The target is a MarR family winged helix-turn-helix transcriptional regulator from Kordiimonadales.

Target sequence: MPDQKMTDNAIALELETFLPYRLATLSTRISQAISKYYIERYQITVTEWRVIAVLGVTPEVSAGYIGQVGTMDKVAVSRAVNKLLESGYILREFSEEDKRRSILKLSEDGWGIYNEIVPLAKKYEDDILKEFTATEHDALESILTKLETVQLSLSSDKP

Starting minibinder: SPERAQRRIGRLFARMMLRFSQYMSAEIDDFPGLSEEELERLEKKKFGFFYARFERAARRVLRAQ

The two are predicted to dock like this:
Amino acid sequence: MPDQKMTDNAIALELETFLPYRLATLSTRISQAISKYYIERYQITVTEWRVIAVLGVTPEVSAGYIGQVGTMDKVAVSRAVNKLLESGYILREFSEEDKRRSILKLSEDGWGIYNEIVPLAKKYEDDILKEFTATEHDALESILTKLETVQLSLSSDKP
Amino acid sequence: SPERAQRRIGRLFARMMLRFSQYMSAEIDDFPGLSEEELERLEKKKFGFFYARFERAARRVLRAQ
């Protein structure tokens, strides 16, 4: 439960200790830090990079799949896809099973971006994790898994 | 029922957090050069806005009990 402090008839939160806020702001900082590897070099946004990253892992998928996997706003994904198509970093093709459906994949230039940035992003991750002992790393993985399970339970209409 | 109210409030809270996170992602896309201090001010301001809207909606759910 959020802490309750009375300020002008409103419930006050201590944001520095409010877990959902802390997780959201930490995620923002990590995304911003990694973005420094690609924003100036390629003139792509964080959302555009995330689209490229998904396609690098799972080639030839729909925009809907990309939004789902990346937990991204559908409007933001659509804007990013259109920009990446215009920039020549991704390609759109029709599915052989259903020609009314299109799929997306990285172009040769898009693979160039992916292959350059992924090692740098992994280096950043390694730099973060080196501050942890093995026990802390195992605990972090366990805690993140529990949080994902609890989030799914709390969002369900069913018990 | 109190249990149904709690589940509705939980869904409202999750939606608020999602909207806050999506807002901040859009701001970083549009303004990638924001300093740490600028981000902190924006985050506090916008979280306060989204949370106040959630709180009003949650109070309406509780009043309907």

All structures and binding effects described here are computed, with none measured.

The first design makes the edit K44R in the binder's second helix, where the lysine forms a salt bridge with target E16. The edit is predicted to leave the binder about as potent as the starting sequence, which remains the current lead. Arginine makes the same bridge, so either positive side chain seems to serve.

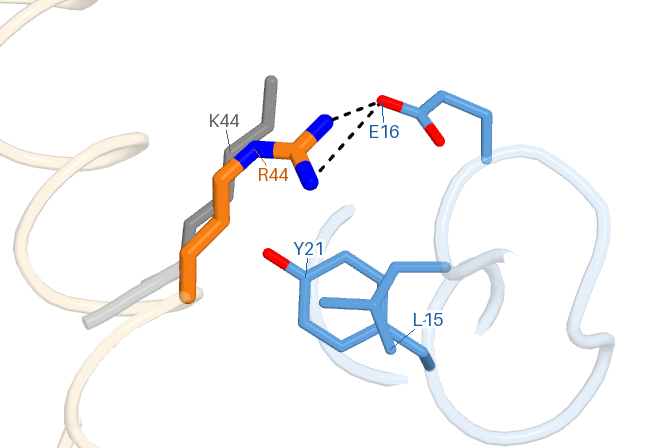
K44R beside target L15, E16 and Y21, with the old side chain in gray, the new one in orange and target residues in blue. Only one of the repeated predictions is pictured each time, with dashes for its possible hydrogen bonds; the text counts only contacts that most of the models share.

E36D shortens a second-helix glutamate that rests against target R29 and pairs with its charge. In simulations, this variant is predicted to bind far less favorably than the current lead. The aspartate finds no lasting partner, and the binder shifts on the target. The charge is unchanged, so the likely problem is reach.

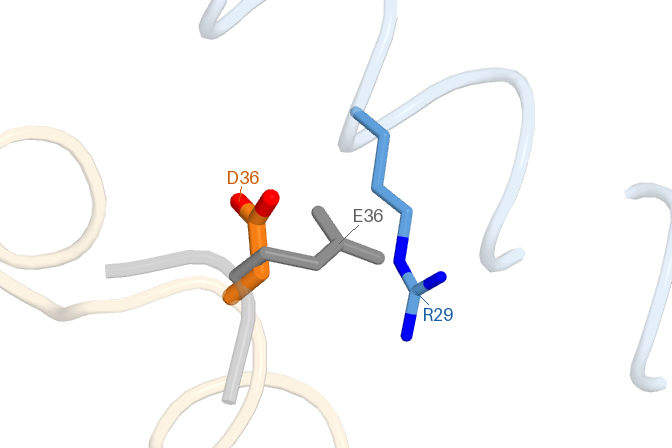
E36D with target R29.

F20M+D29L changes the first helix. Binder F20 lies against target Y21 and A24, while binder D29 touches target T45 and hydrogen-bonds to the V46 and T47 backbone and the T47 side chain. The computed outcome is strongly negative for binding, and no reliable bound arrangement emerges. Leucine's side chain cannot accept hydrogen bonds and methionine lacks a ring, but either edit could be responsible.

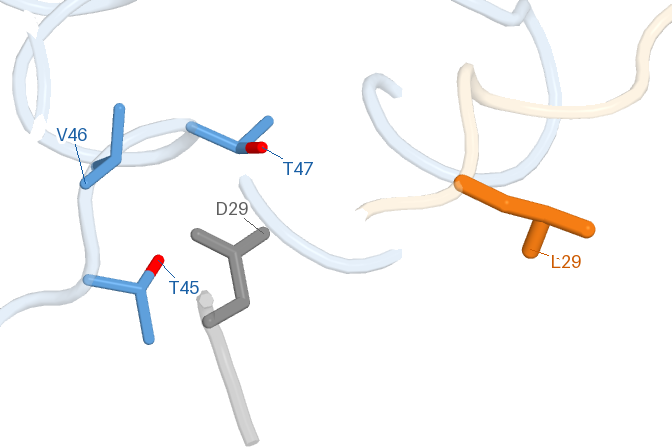
D29L, overlaid on the earlier design's pose, with target T45, V46 and T47.

E40K reverses the charge of a second-helix residue that only grazes target Y21 and R29. Versus the current lead, it is predicted to bind worse. The lysine is just as peripheral, and binder K44 gains a backbone-mediated hydrogen bond with target Y21. Contacts don't explain the loss, though a positive charge near R29 may be unwelcome.

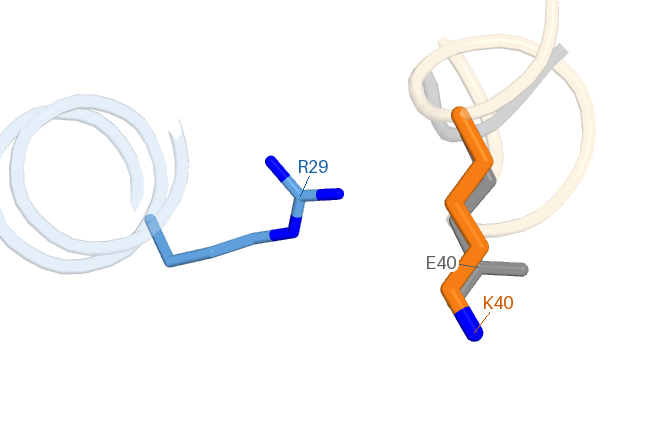
E40K with target R29.

L39A trims a second-helix leucine that leans on target R29. The edit renders the binder much less potent in the predictions. The model can no longer place it with confidence, perhaps because leucine supports both the arginine's hydrocarbon stem and the binder's own fold.

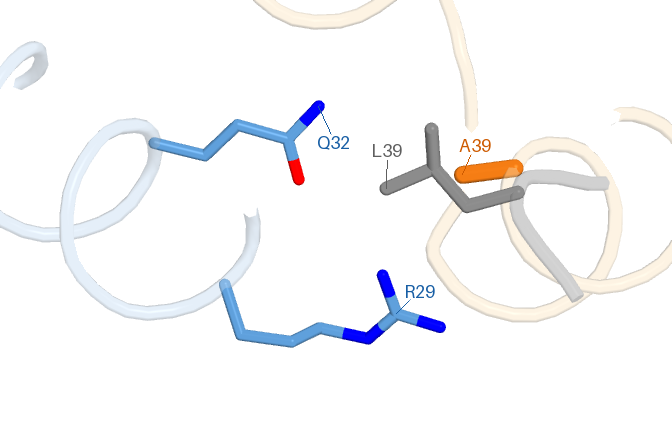
L39A with target R29 and Q32.

G48R adds a side chain in the second helix, where glycine has no consistent contact with the target. In simulations of the complex, the variant is predicted to bind more favorably, and it becomes the current lead.

The arginine settles against target L15. Binder Y51 also reaches target F18 and binder K44 gains a backbone-mediated hydrogen bond with target Y21, while binder L34 loses its backbone bond to target Q32. Arginine's long stem probably helps cover a hydrophobic patch, and replacing glycine may steady the helix.

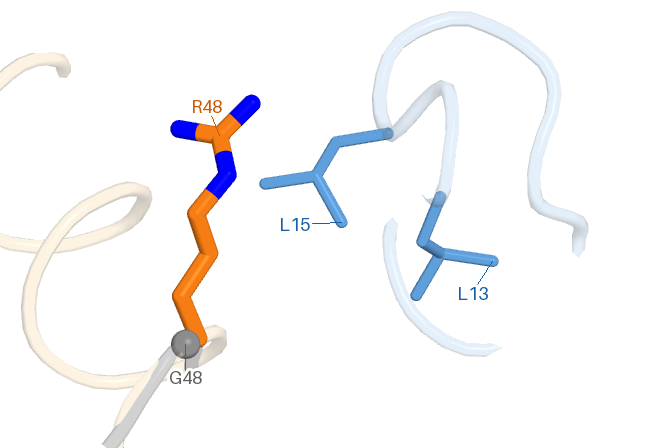
G48R with target L13 and L15.

P32K replaces a proline in the loop between the binder's helices, where it brushes target Q32 and I39. Computed against the current lead, the result is sharply negative for binding, with no dependable placement on the target. Such light contacts hardly account for this, so proline's rigidity may be what holds the loop in shape.

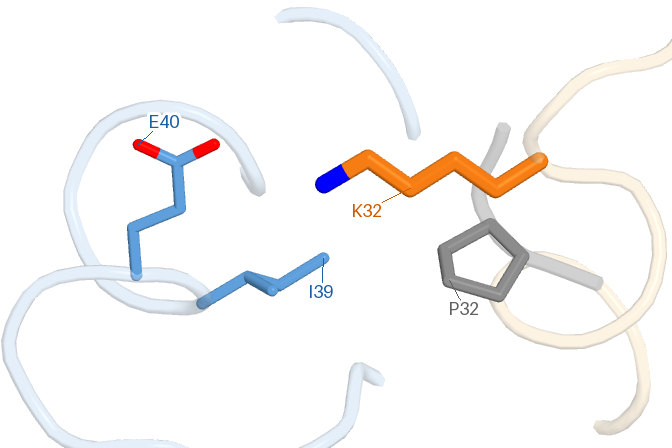
P32K with target I39 and E40.

Q22N shortens a first-helix glutamine that sits against target D73. It is expected to bind about as well as the current lead, which stays in place. Asparagine keeps the contact, suggesting that either amide is long enough.

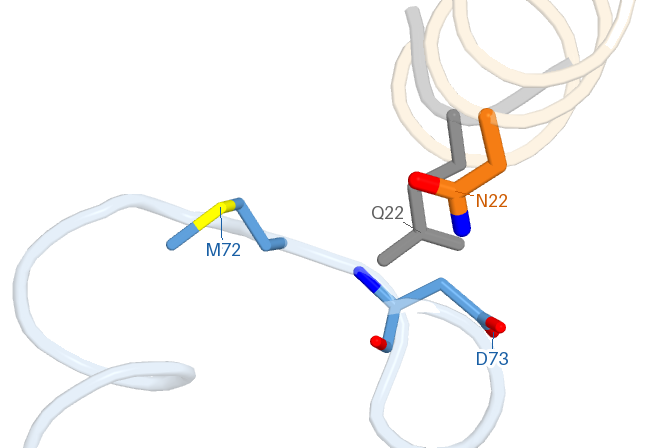
Q22N with target M72 and D73.

D29E lengthens the binder aspartate that touches target T45 and hydrogen-bonds to V46 and T47. The edit makes the binder less potent, according to the model. Glutamate contacts T45 and V46 and keeps the V46 backbone bond, but the bonds to T47 disappear, as does the contact between binder Y51 and target F18. The extra carbon apparently carries the acidic group out of position.

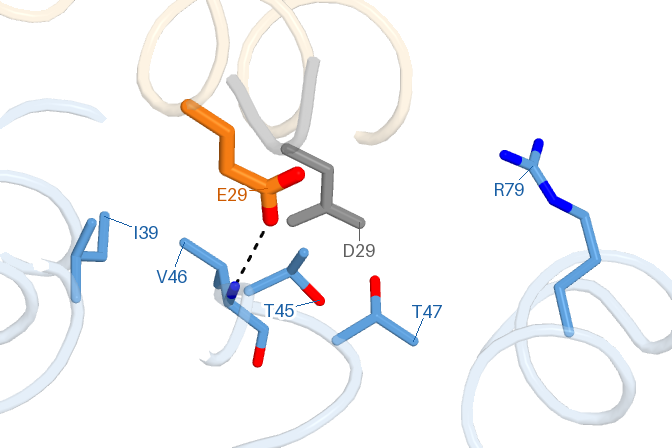
D29E with target I39, T45, V46, T47 and R79.

R56I changes a second-helix arginine that has no persistent target contact. In simulations, the variant is predicted to bind much less favorably than the current lead and has no trustworthy docked position. The interface offers no explanation, although losing a charged, helix-friendly residue could unsettle the binder itself.

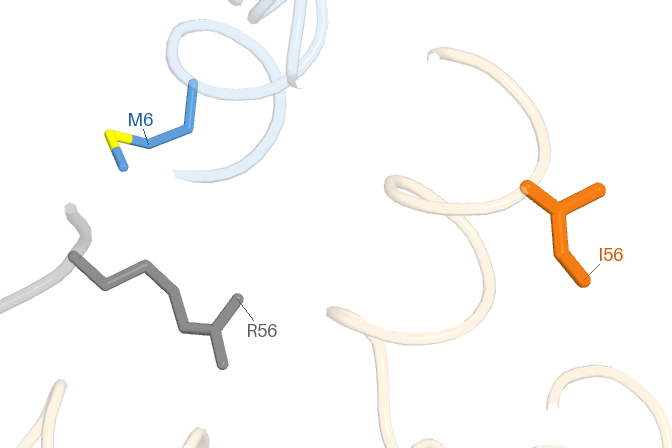
R56I, overlaid on the earlier design's pose, with target M6.

F31N+F54Y edits the binder's loop and second helix, where neither phenylalanine engages the target steadily. The computed outcome is positive for binding, and this design becomes the current lead, carrying G48R with it. Neither new residue holds a target contact either. Both are more polar and might act through the binder's shape, but the cause is unclear and neither edit can be credited alone.

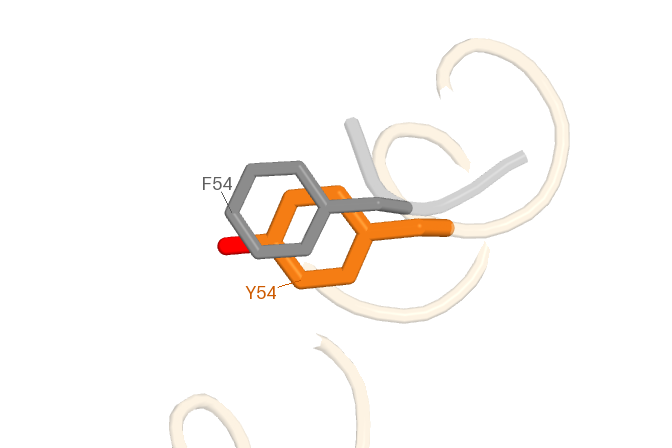
F54Y, with no target residue close enough to be drawn.

D29Y puts an aromatic ring in place of the binder aspartate that meets target T45, V46 and T47. Versus the current lead, predicted binding is far worse. Tyrosine lies against target I44 and T45 but makes none of the hydrogen bonds, and binder Q22 loses target D73. Fresh contacts from binder S25 to target V46 and binder I28 to target Q32 evidently cannot replace a small, well-placed acceptor.

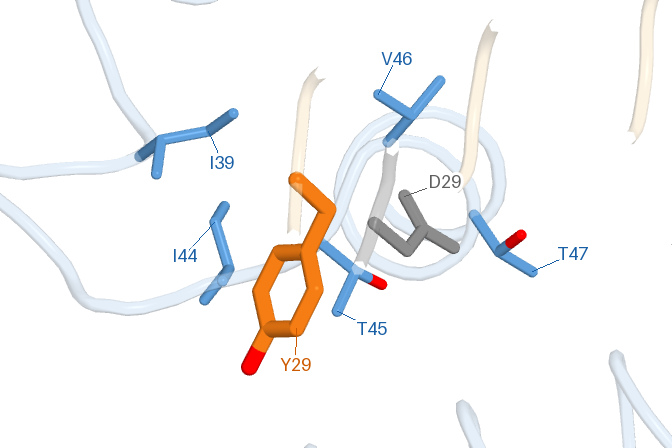
D29Y with target I39, I44, T45, V46 and T47.

E36R+L39G changes two binder neighbors of target R29: the glutamate that pairs with it and the leucine that rests on it. Together they leave the binder less potent in the model. The new arginine brings a like charge close to R29, glycine loses the contact, and binder I28 picks up target Q32.

Repulsion and lost packing are both plausible causes. The predicted loss is milder than with E36D or L39A, for reasons the contacts leave open, though those edits were made on an earlier lead.

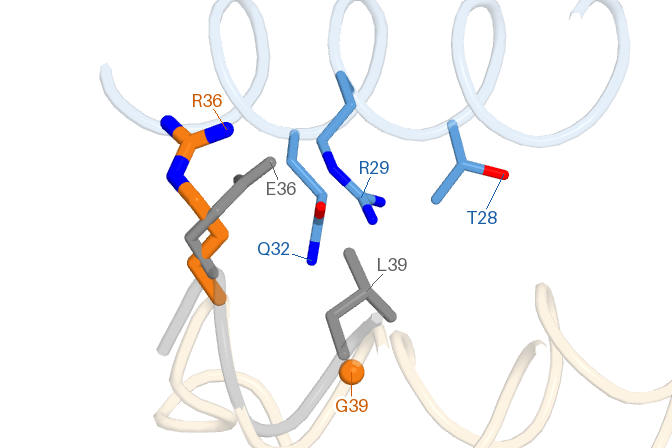
E36R+L39G with target T28, R29 and Q32.

E43M removes the charge from a second-helix glutamate that contacts target Y21 and T25 and forms a salt bridge with R29. The modelled variant binds about as favorably as the current lead and is not carried forward.

Methionine lies along target T25, T28 and R29, while binder L18 gains target M72 and D73 and binder M24 gains target T28. Meanwhile, binder D29 loses its bonds to target T47, and binder E36 its bridge to R29. The added packing seems to offset the lost polar interactions.

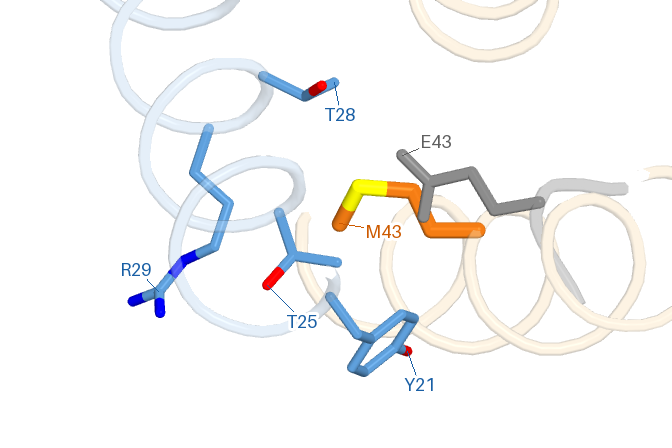
E43M with target Y21, T25, T28 and R29.

F47N replaces a second-helix phenylalanine nestled among target L15, F18 and Y21. Computed against the current lead, the effect on binding is heavily negative, and the model finds no convincing complex. A small polar amide is probably a poor substitute for a ring on this hydrophobic surface.

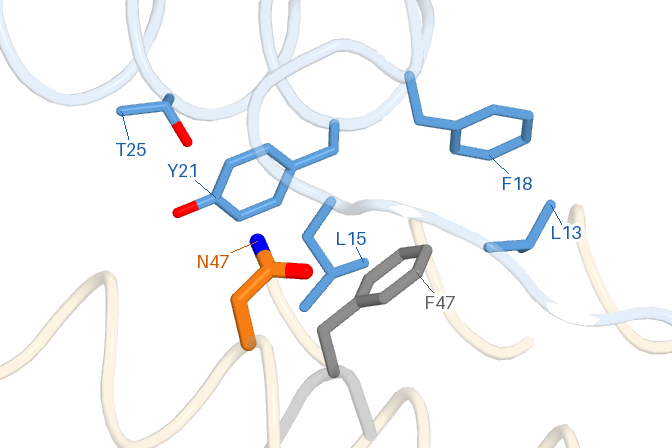
F47N with target L13, L15, F18, Y21 and T25.

E43F returns to the binder glutamate that touches target Y21 and T25 and pairs with R29. It is predicted to bind worse than the current lead. The ring contacts only target T28, and binder L39 comes away from R29, although the first helix gains contacts with target A24, T25 and T71. Since methionine is tolerated, rigid bulk is a likelier culprit than lost charge alone.

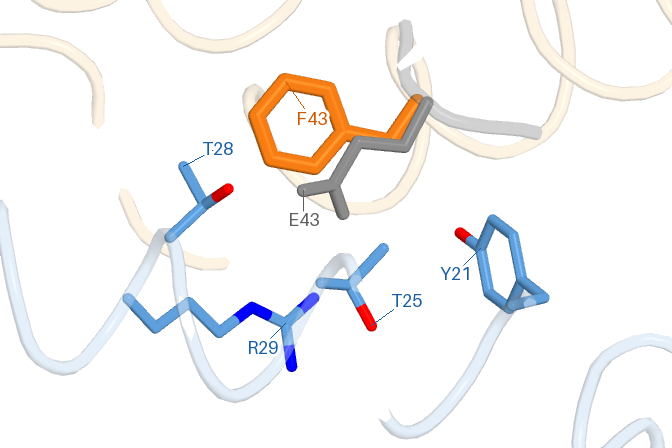
E43F with target Y21, T25, T28 and R29.

D29E is now tried on the lead containing F31N+F54Y, where the binder's aspartate still touches target T45 and bonds to V46 and T47. This time the edit renders the binder far less potent in the predictions. Glutamate keeps only the T45 contact and none of the hydrogen bonds, while binder I28 gains target T28. Again, side-chain length appears to matter even when charge is preserved.

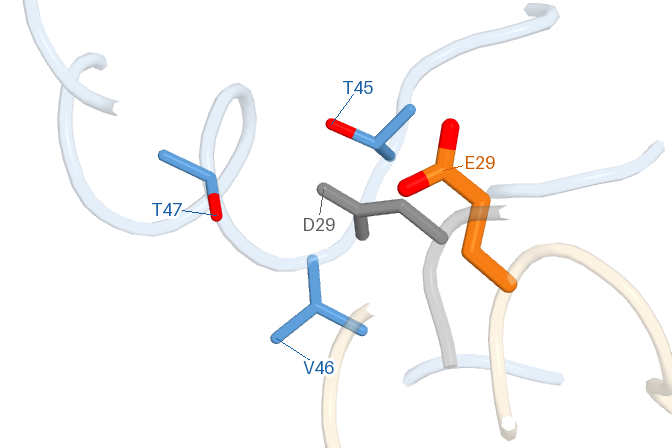
D29E with target T45, V46 and T47.

The best design overall is F31N+G48R+F54Y. It is predicted to bind far better than the starting minibinder, and its interface is modelled with confidence.

Final sequence: SPERAQRRIGRLFARMMLRFSQYMSAEIDDNPGLSEEELERLEKKKFRFFYARYERAARRVLRAQ

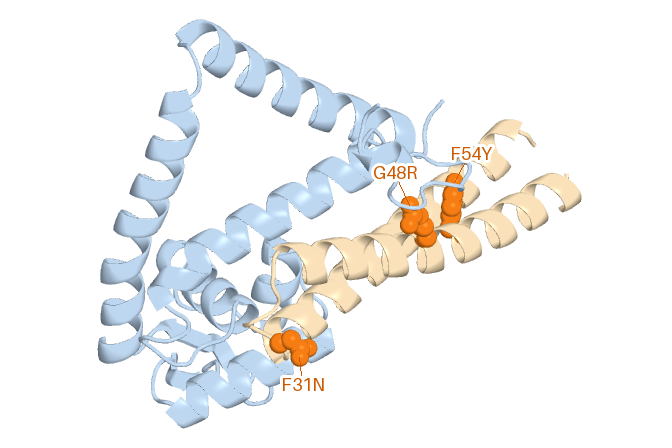
The final complex, with the target in pale blue, the binder in pale orange and side chains that differ from the start as orange spheres.

For this target, the predictions favor covering the hydrophobic patch formed by its L13, L15, F18, P20 and Y21. Binder F47 is central, joined by the stem of R48 and by F13, M17 and Y51, three positions that went untested. Nearby, lysine or arginine at binder position 44 pairs with target E16.

At the target's T45 to T47 stretch, the predictions favor aspartate at binder position 29, whose short side chain fits the hydrogen-bonding groups better than glutamate or tyrosine. The adjacent binder D30 pairs with target R79 in the final model. Around target R29, they favor glutamate at binder position 36, leucine at 39, and flexible glutamate or methionine at 43. Either glutamine or asparagine at binder position 22 suits target D73.

The predictions argue against positive charge near target R29, a bulky ring at binder position 43, and a small polar residue at 47. They also favor keeping binder P32 and R56 and adopting N31 with Y54, even though these residues touch the target lightly or not at all.